A histidine on the first strand of the molybdopterin synthase catalytic subunit from Bacteroidota sat in the middle of the site addressed by this nanobody (VHH). The same strand carried an aspartate and a threonine, and helices and loops around it added a mixture of charged and aliphatic side chains. None of these binders was made or assayed, so every structure and binding effect described here is a prediction.

Target sequence: MIHIDLTDQPIDVAAALRTVEDDGAGAINTFIGAVRNKSTGRPVVRLEYEAYDSMALHQLRKVAEQAVEQWPMLKKVTVIHRKGTLYIGDVAVVVAVSTPHRAESFAACQYIIDTLKQVVTIWKKEFYEDGDVWVAAHP

Starting nanobody: QVQLVESGGGLVQPRGSLRLSCAASGFTVTSAFMSWYRQAPGKEREMVSTISPSEGITNYSDSVKGRFTISRDNAKNTVYLHMNSLKPEDTAVYYCNAEGVRGNPWGQGTQVTVSS

Predicted structure:
Amino acid sequence: MIHIDLTDQPIDVAAALRTVEDDGAGAINTFIGAVRNKSTGRPVVRLEYEAYDSMALHQLRKVAEQAVEQWPMLKKVTVIHRKGTLYIGDVAVVVAVSTPHRAESFAACQYIIDTLKQVVTIWKKEFYEDGDVWVAAHP
Amino acid sequence: QVQLVESGGGLVQPRGSLRLSCAASGFTVTSAFMSWYRQAPGKEREMVSTISPSEGITNYSDSVKGRFTISRDNAKNTVYLHMNSLKPEDTAVYYCNAEGVRGNPWGQGTQVTVSS
């Protein structure tokens, strides 16, 4: 029912969406976070995501569990976050949810991505053409 | 052809142990969420354990935590369920499942019977 992964491998978005297929689900909703070419007004050339794996995994699972508590009709929930080095256009995070009807799929998907950005301890380091800076994803 | 074949079920006494195997072909076990489910007569199929792709993150239902361990052997493309401290309540058909691959296939199941 809940699928959590923290990986240094590219995220296969099609595979992630398949993990939430269910015969009782009429709706699948997803958020796909990709690396943009700009942050804070400066062109970004690459990102690095770092995490304390056991803490990040616990926090990711907790967010998904809280969503299931709020939307008990959720069939399946998948959250996959990438760590390590990412380039422009790479997928950094996938949230996927399945529900019987569409309204709850939007609400639960939004809740999960908004909450994990607030509570999950994954840091990103942005690399620019002439320097770098750490940007906290959120403590 | 994507296929899952379970084996290792049988009759066991209470507090005994078994190891179930799930041999996969047509895909790599590190590319999917590999799960064990079980179904007792007259009951719904329930999740027992899951292991995530590449990183191998495990999760367990509360009823089996501390007694069962999921693992995989990537060289043999096989997932295991190590079952210890078995109870009569663990009697069921155990199914292997892969999610995130074409068809999200199921195995045919292997019977585990714990004598009462």

Residues are numbered sequentially along each chain, without an antibody numbering scheme. In the starting model, the binder's F33 in CDR1 lay against the target's H3, I4 and T19. CDR2 reached the target's D5, T7, L57 and R61, while CDR3 met H3, R18, T19 and K76. At each step a script made one or two substitutions in the baseline, meaning the best design up to that point, and the variant was compared with it.

The first step evaluated N59Y in CDR2, and the predicted verdict was a large loss. The binder's N59 had rested against R61, on a target helix. Tyrosine can stack on an arginine's guanidinium group, but this variant could not be placed on the target with confidence. One possible reading is that the ring needed more room than the small amide had occupied. N59 stayed.

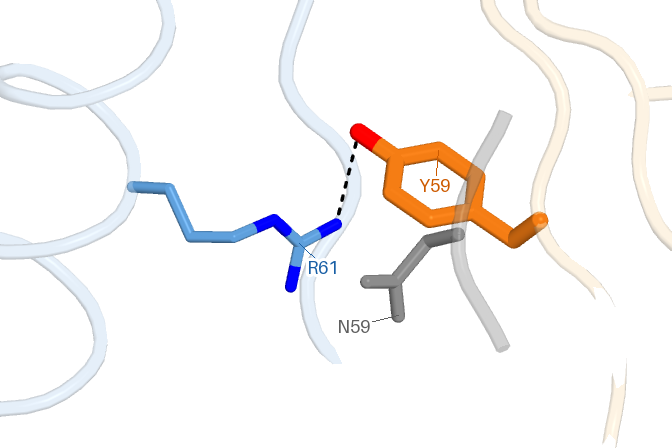
N59Y beside the target's R61, with the old side chain in gray, the new one in orange and target residues in blue. The close-ups each come from a single predicted structure, whose polar contacts are dashed; the text goes by what most predictions agree on, which may be fewer bonds.

Assessed next was F33Y, with which the binder was predicted to fall far short of the baseline. F33 had covered the target's H3 and I4 on the strand and T19 on a helix, and with tyrosine there was no dependable bound pose. The two rings differ only by a hydroxyl, so that group probably either crowded the target or was buried without a good hydrogen-bonding partner.

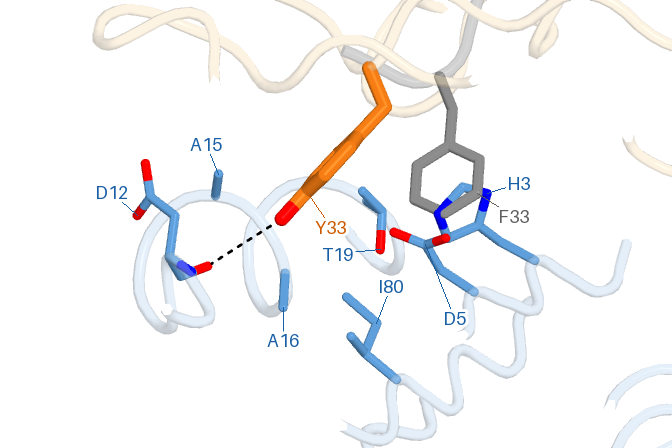
F33Y among the target's H3, D5, A15, T19 and I80.

The next candidate, E99W in CDR3, tended to worsen predicted binding severely. The binder's E99 had hydrogen-bonded to the target's H3, leaned on T19 and formed a salt bridge with K76. Tryptophan removed the charge and put a rigid double ring in its place, and the model no longer settled on a binding arrangement. Either the bulk or the missing polar contacts could have been responsible.

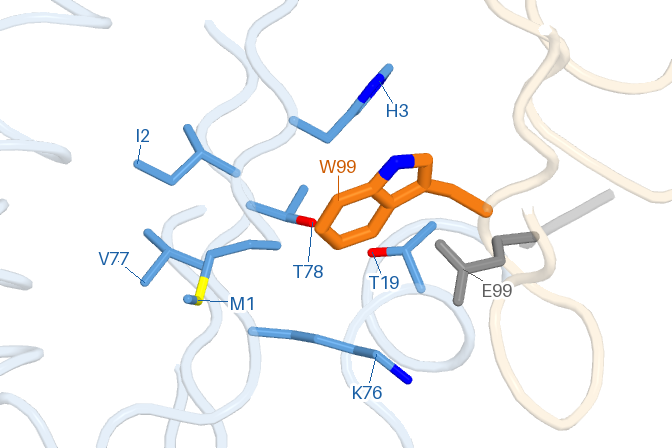
E99W near the target's H3, T19 and K76.

Were the binder to take on E99L instead, the expected result would be a large loss of binding. Leucine is much closer to glutamate in size, but it can neither hydrogen-bond to the target's H3 nor pair with K76. Its placement was uncertain too, which suggested that a branched hydrophobe was poorly suited to these polar neighbors. The starting design remained the baseline.

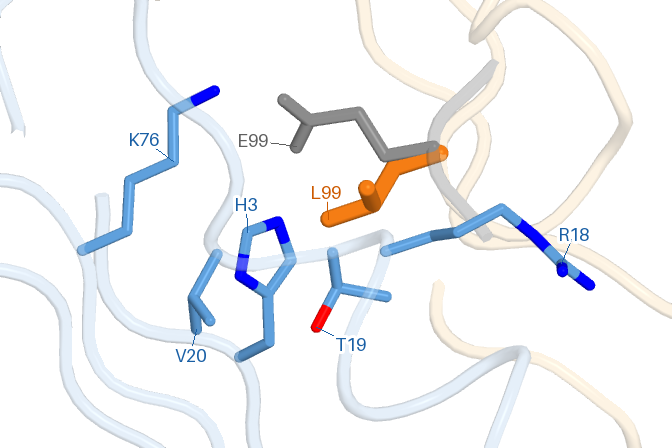
E99L laid onto the earlier design's pose, with the target's H3, R18, T19 and K76.

S52N and S54R went into CDR2 together, and the predicted outcome was a steep drop in affinity. The two serines had faced the target's first strand, S52 touching and hydrogen-bonding to D5, and S54 hydrogen-bonding to T7. Asparagine can still donate a hydrogen bond, and arginine might seem a match for the target's nearby D8, but both need more space than serine. No reliable complex emerged, and this step alone could not divide the blame.

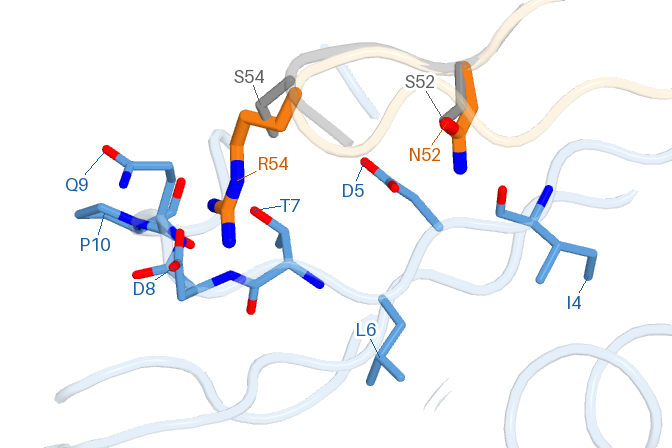
S52N and S54R laid onto the earlier design's pose, beside the target's D5, T7 and D8.

After F33A, the modelled interface was plausibly far less stable. Alanine took away the ring that had spanned the target's H3, I4 and T19, and the binder's position became doubtful. A methyl group presumably left too much of that surface uncovered. Taken with F33Y, this pointed to a close fit that tolerated neither an added hydroxyl nor removal of the ring.

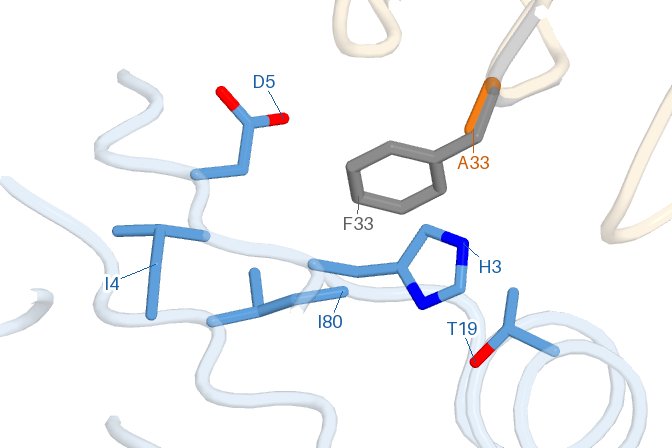
F33A laid onto the earlier design's pose, with the target's H3, I4, D5, T19 and I80.

S52T was then evaluated alone, and the computed verdict was a heavy loss. Threonine retains the hydroxyl with which the binder's S52 had bonded to the target's D5, yet the variant had no trustworthy pose. Its extra methyl group branches off right next to the backbone, and may have crowded the strand or turned the hydroxyl away from the carboxylate.

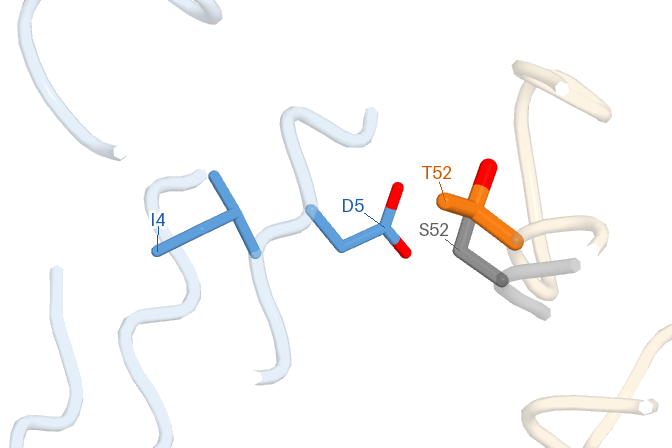
S52T next to the target's I4 and D5.

When N104T was assessed, the binder was predicted to underperform the baseline. N104, in CDR3, had made a hydrogen bond to the backbone of the target's R18. Threonine is polar as well, but its hydroxyl does not reach as far as the asparagine amide and may have been unable to take over that bond. The model left the binding geometry unresolved, and N104 was kept.

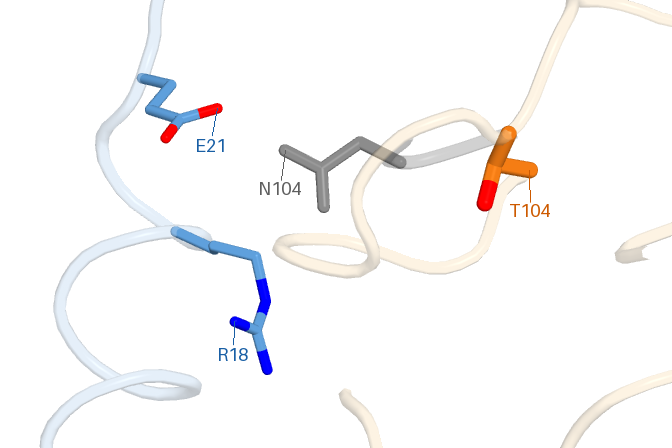
N104T laid onto the earlier design's pose, near the target's R18 and E21.

E99T, considered next, tended to weaken computed binding, though less than tryptophan or leucine had at this position. Threonine offered a hydroxyl in place of the carboxylate that had engaged the target's H3 and K76. With no well-defined pose, it was unclear whether the cost came from those missing contacts or from the branched shape.

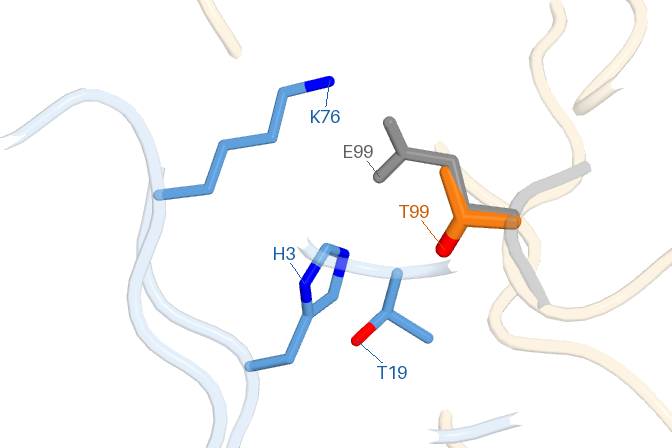
E99T with the target's H3, T19 and K76.

Given E99S, the binder would be expected to bind better. Serine gave up both the hydrogen bond to the target's H3 and the salt bridge with K76, and only brushed H3, R18 and T19. The contacts therefore did not explain the gain, but glutamate's interactions were evidently dispensable. A small, unbranched side chain may have let CDR3 settle against the target without crowding it or partly burying a charge. That would fit the failures of tryptophan, leucine and even threonine, which is only a methyl larger. E99S was carried forward in the new baseline.

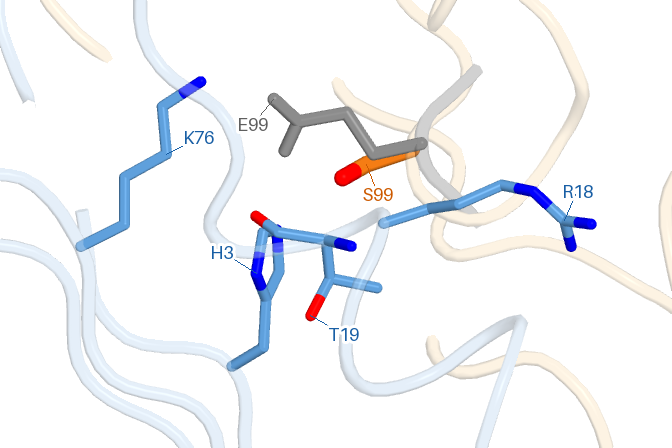
E99S with the target's H3, R18, T19 and K76.

The following step combined T50Y with S99L. The predicted outcome was a large loss of affinity. T50, in CDR2, had packed against the target's M1, while S99 had sat lightly beside H3, R18 and T19. Both substitutions added bulk, and the pair yielded no credible placement. Leucine at 99 had already fared badly alone, so little could be concluded about tyrosine at 50.

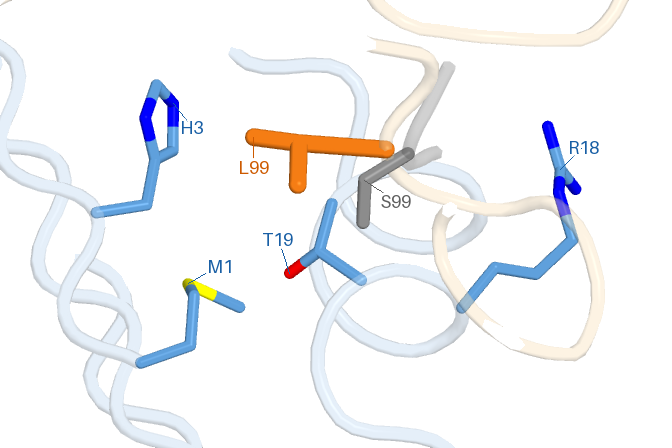
S99L, from the variant that also carried T50Y, with the target's M1, H3, R18 and T19.

With P53G in CDR2, the predicted interface was plausibly much less stable. The binder's P53 had only grazed the target's D5, so lost contact hardly accounted for the size of the effect or for the uncertain pose. Proline restricts the backbone, whereas glycine frees it. The likelier explanation was that P53 held the loop in a shape that presented S52 and S54 to the target's strand.

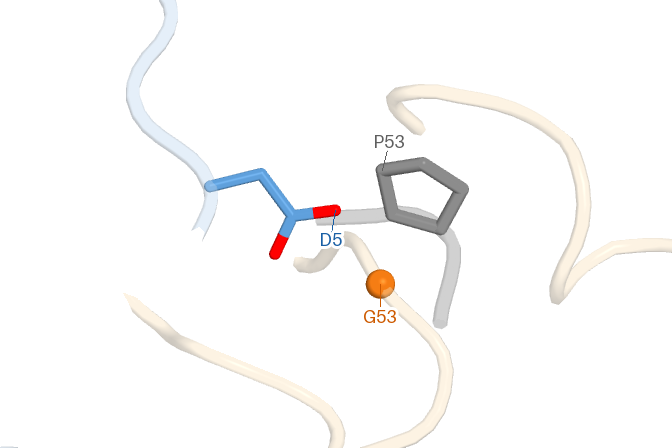
P53G beside the target's D5.

F33W and N104A were evaluated as a pair, and the predicted verdict was a severe loss. In this baseline F33 touched the target's H3, I4, D5 and T19, and N104 still bonded to the backbone of R18. Tryptophan enlarged a ring that already seemed closely fitted, while alanine removed the hydrogen-bonding amide. Either could have left the binder without a reliable pose, and their effects were not separated.

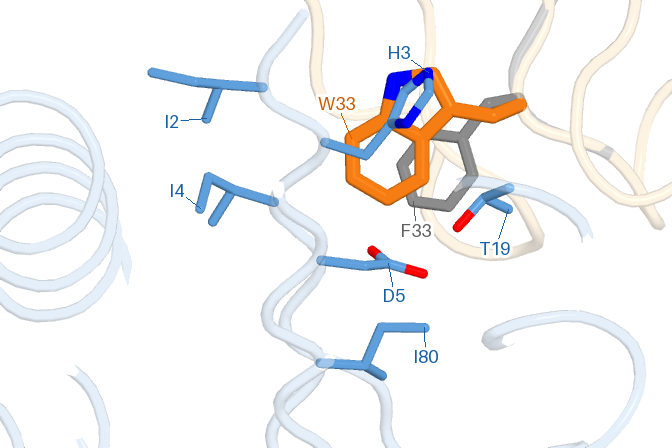
F33W, from the variant that also carried N104A, laid onto the earlier design's pose with the target's H3, I4, D5, T19 and I80.

On assessment of T50G, the modelled binder performed worse than the baseline. Glycine lost the packing that T50 had made on the target's M1 and had no lasting contact of its own. Elsewhere, the binder's framework residue Y37 came to rest on M1, and its E55 formed a salt bridge with the target's K83. These additions were not enough, perhaps because glycine left a gap or loosened the base of CDR2. T50 was retained.

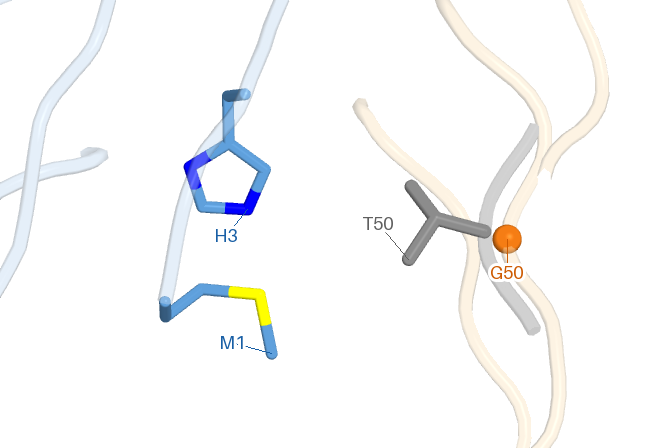
T50G near the target's M1 and H3.

Then came I57F in CDR2, which tended to improve predicted binding. Isoleucine had touched only the target's L57. Phenylalanine kept that contact and also reached L6 on the strand and D53 on the helix, and a broad nonpolar ring bridging two leucines was a reasonable source of the gain. The binder's E55 also formed a salt bridge with the target's K83, while S54 lost its hydrogen bond to T7. Since the same bridge had appeared with T50G, it was no guarantee of improvement by itself. I57F joined E99S in the baseline.

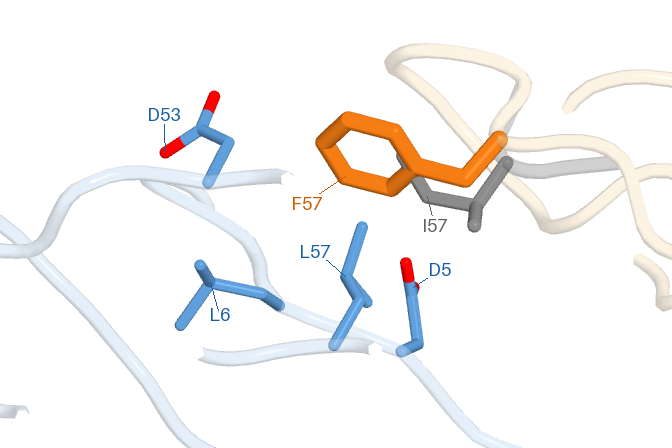
I57F against the target's D5, L6, D53 and L57.

Were this binder to acquire both F33W and G100N, a large loss of binding would be expected. F33 had again been covering the target's H3, I4, D5 and T19, and G100 in CDR3 had skimmed the helix at A15, R18 and T19. The variant could not be positioned with any certainty. A side chain at 100 might obstruct the close approach that glycine allows, but tryptophan at 33 had been part of an earlier losing pair, and neither substitution was tested alone.

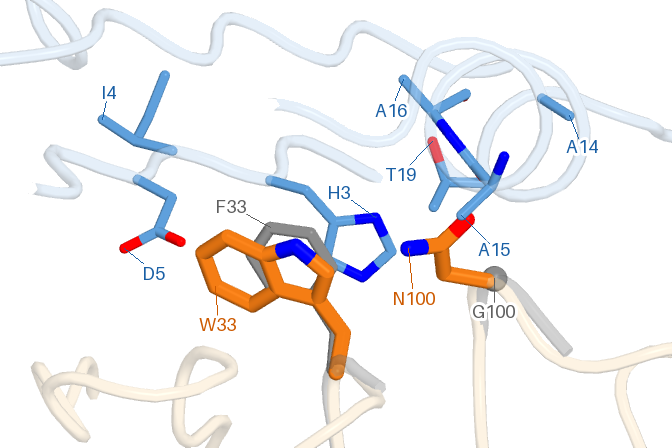
F33W and G100N laid onto the earlier design's pose, with the target's H3, I4, D5, A15 and T19.

For N104E, the predicted outcome was a sharp fall in affinity. The amide of N104 had hydrogen-bonded to the backbone of the target's R18, probably as the donor, a role that a carboxylate cannot fill. Glutamate would also have brought negative charge near the target's E21. No convincing pose was found, so this remained an inference, though a need for a donor of the right length fitted the threonine and alanine variants too.

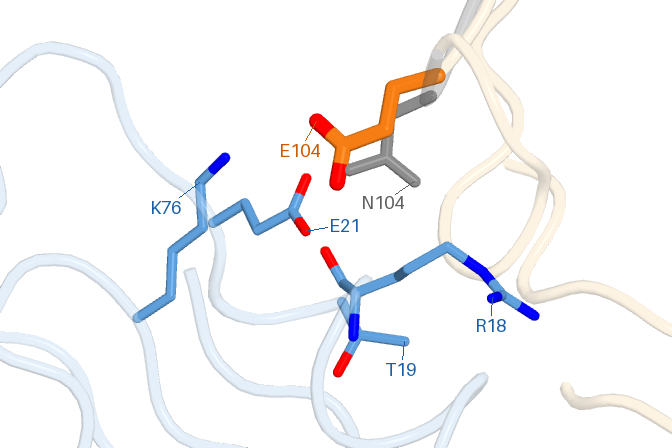
N104E laid onto the earlier design's pose, with the target's R18, T19, E21 and K76.

After S52N and T58I, both in CDR2, the computed interface was plausibly more stable. N52 kept the packing and hydrogen bond that serine had made with the target's D5, and added a hydrogen bond to the backbone of I4. Position 58 made no persistent target contact as either threonine or isoleucine. Elsewhere, the binder's Y37 gained contact with the target's M1 as its M47 lost it, and F33 no longer packed on I4. The extra hydrogen bond was an attractive explanation, since an amide can serve two partners without threonine's branch near the backbone, but an indirect effect of I58 could not be excluded. The earlier failure of S52N with S54R may thus have come from the arginine, although the baseline had also changed in between. Both substitutions were kept.

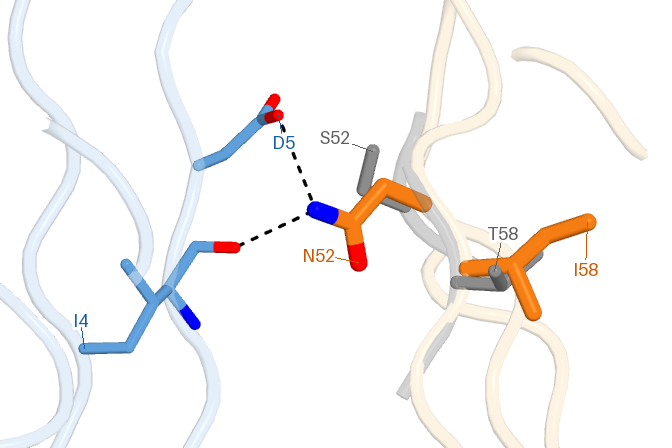
S52N and T58I, with the target's I4 and D5.

That design was the best overall. It carried S52N, I57F, T58I and E99S, had a confidently modelled interface, and was predicted to bind far better than the starting nanobody.

Final nanobody: QVQLVESGGGLVQPRGSLRLSCAASGFTVTSAFMSWYRQAPGKEREMVSTINPSEGFINYSDSVKGRFTISRDNAKNTVYLHMNSLKPEDTAVYYCNASGVRGNPWGQGTQVTVSS

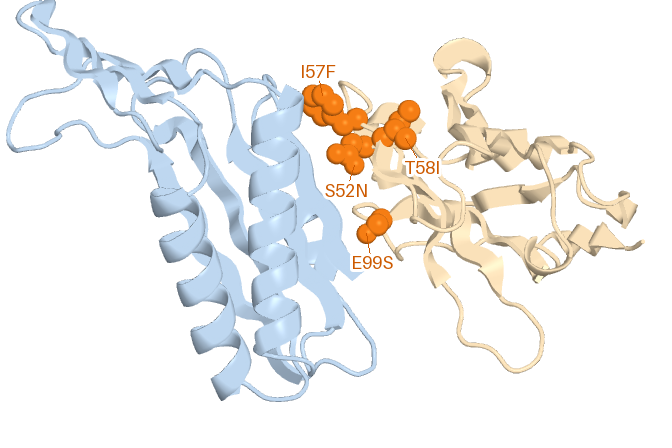
The whole final complex, with the target in pale blue, the binder in pale orange and the side chains that differ from the start as orange spheres.

The predictions favored a binder that covered the target's first strand and the helices beside it with closely fitted side chains. Two phenylalanines provided the main packing, F33 over the target's H3, D5, T19 and I80, and F57 across L6, D53 and L57. Asparagines suited the polar anchor points, with N52 (gained alongside I58) bonding to the target's D5 and the backbone of I4, N104 bonding to the backbone of R18, and N59 resting on R61. The binder's G100 bonded to R18 through its own backbone. At the margins, its Y37 met the target's M1, and its E55 paired with K83 while remaining close to the like charge of D8.

The models also preferred a small, unbranched serine at binder position 99, even at the price of a salt bridge, along with proline at 53 and threonine at 50. They argued against altering the ring at 33, placing bulky or branched residues at 99, using threonine at 52 or tyrosine at 59, replacing the amide at 104, and introducing glycine at 50 or 53. Among single substitutions, added bulk was predicted to help only at 57, where the larger side chain could reach more of the target's nonpolar surface.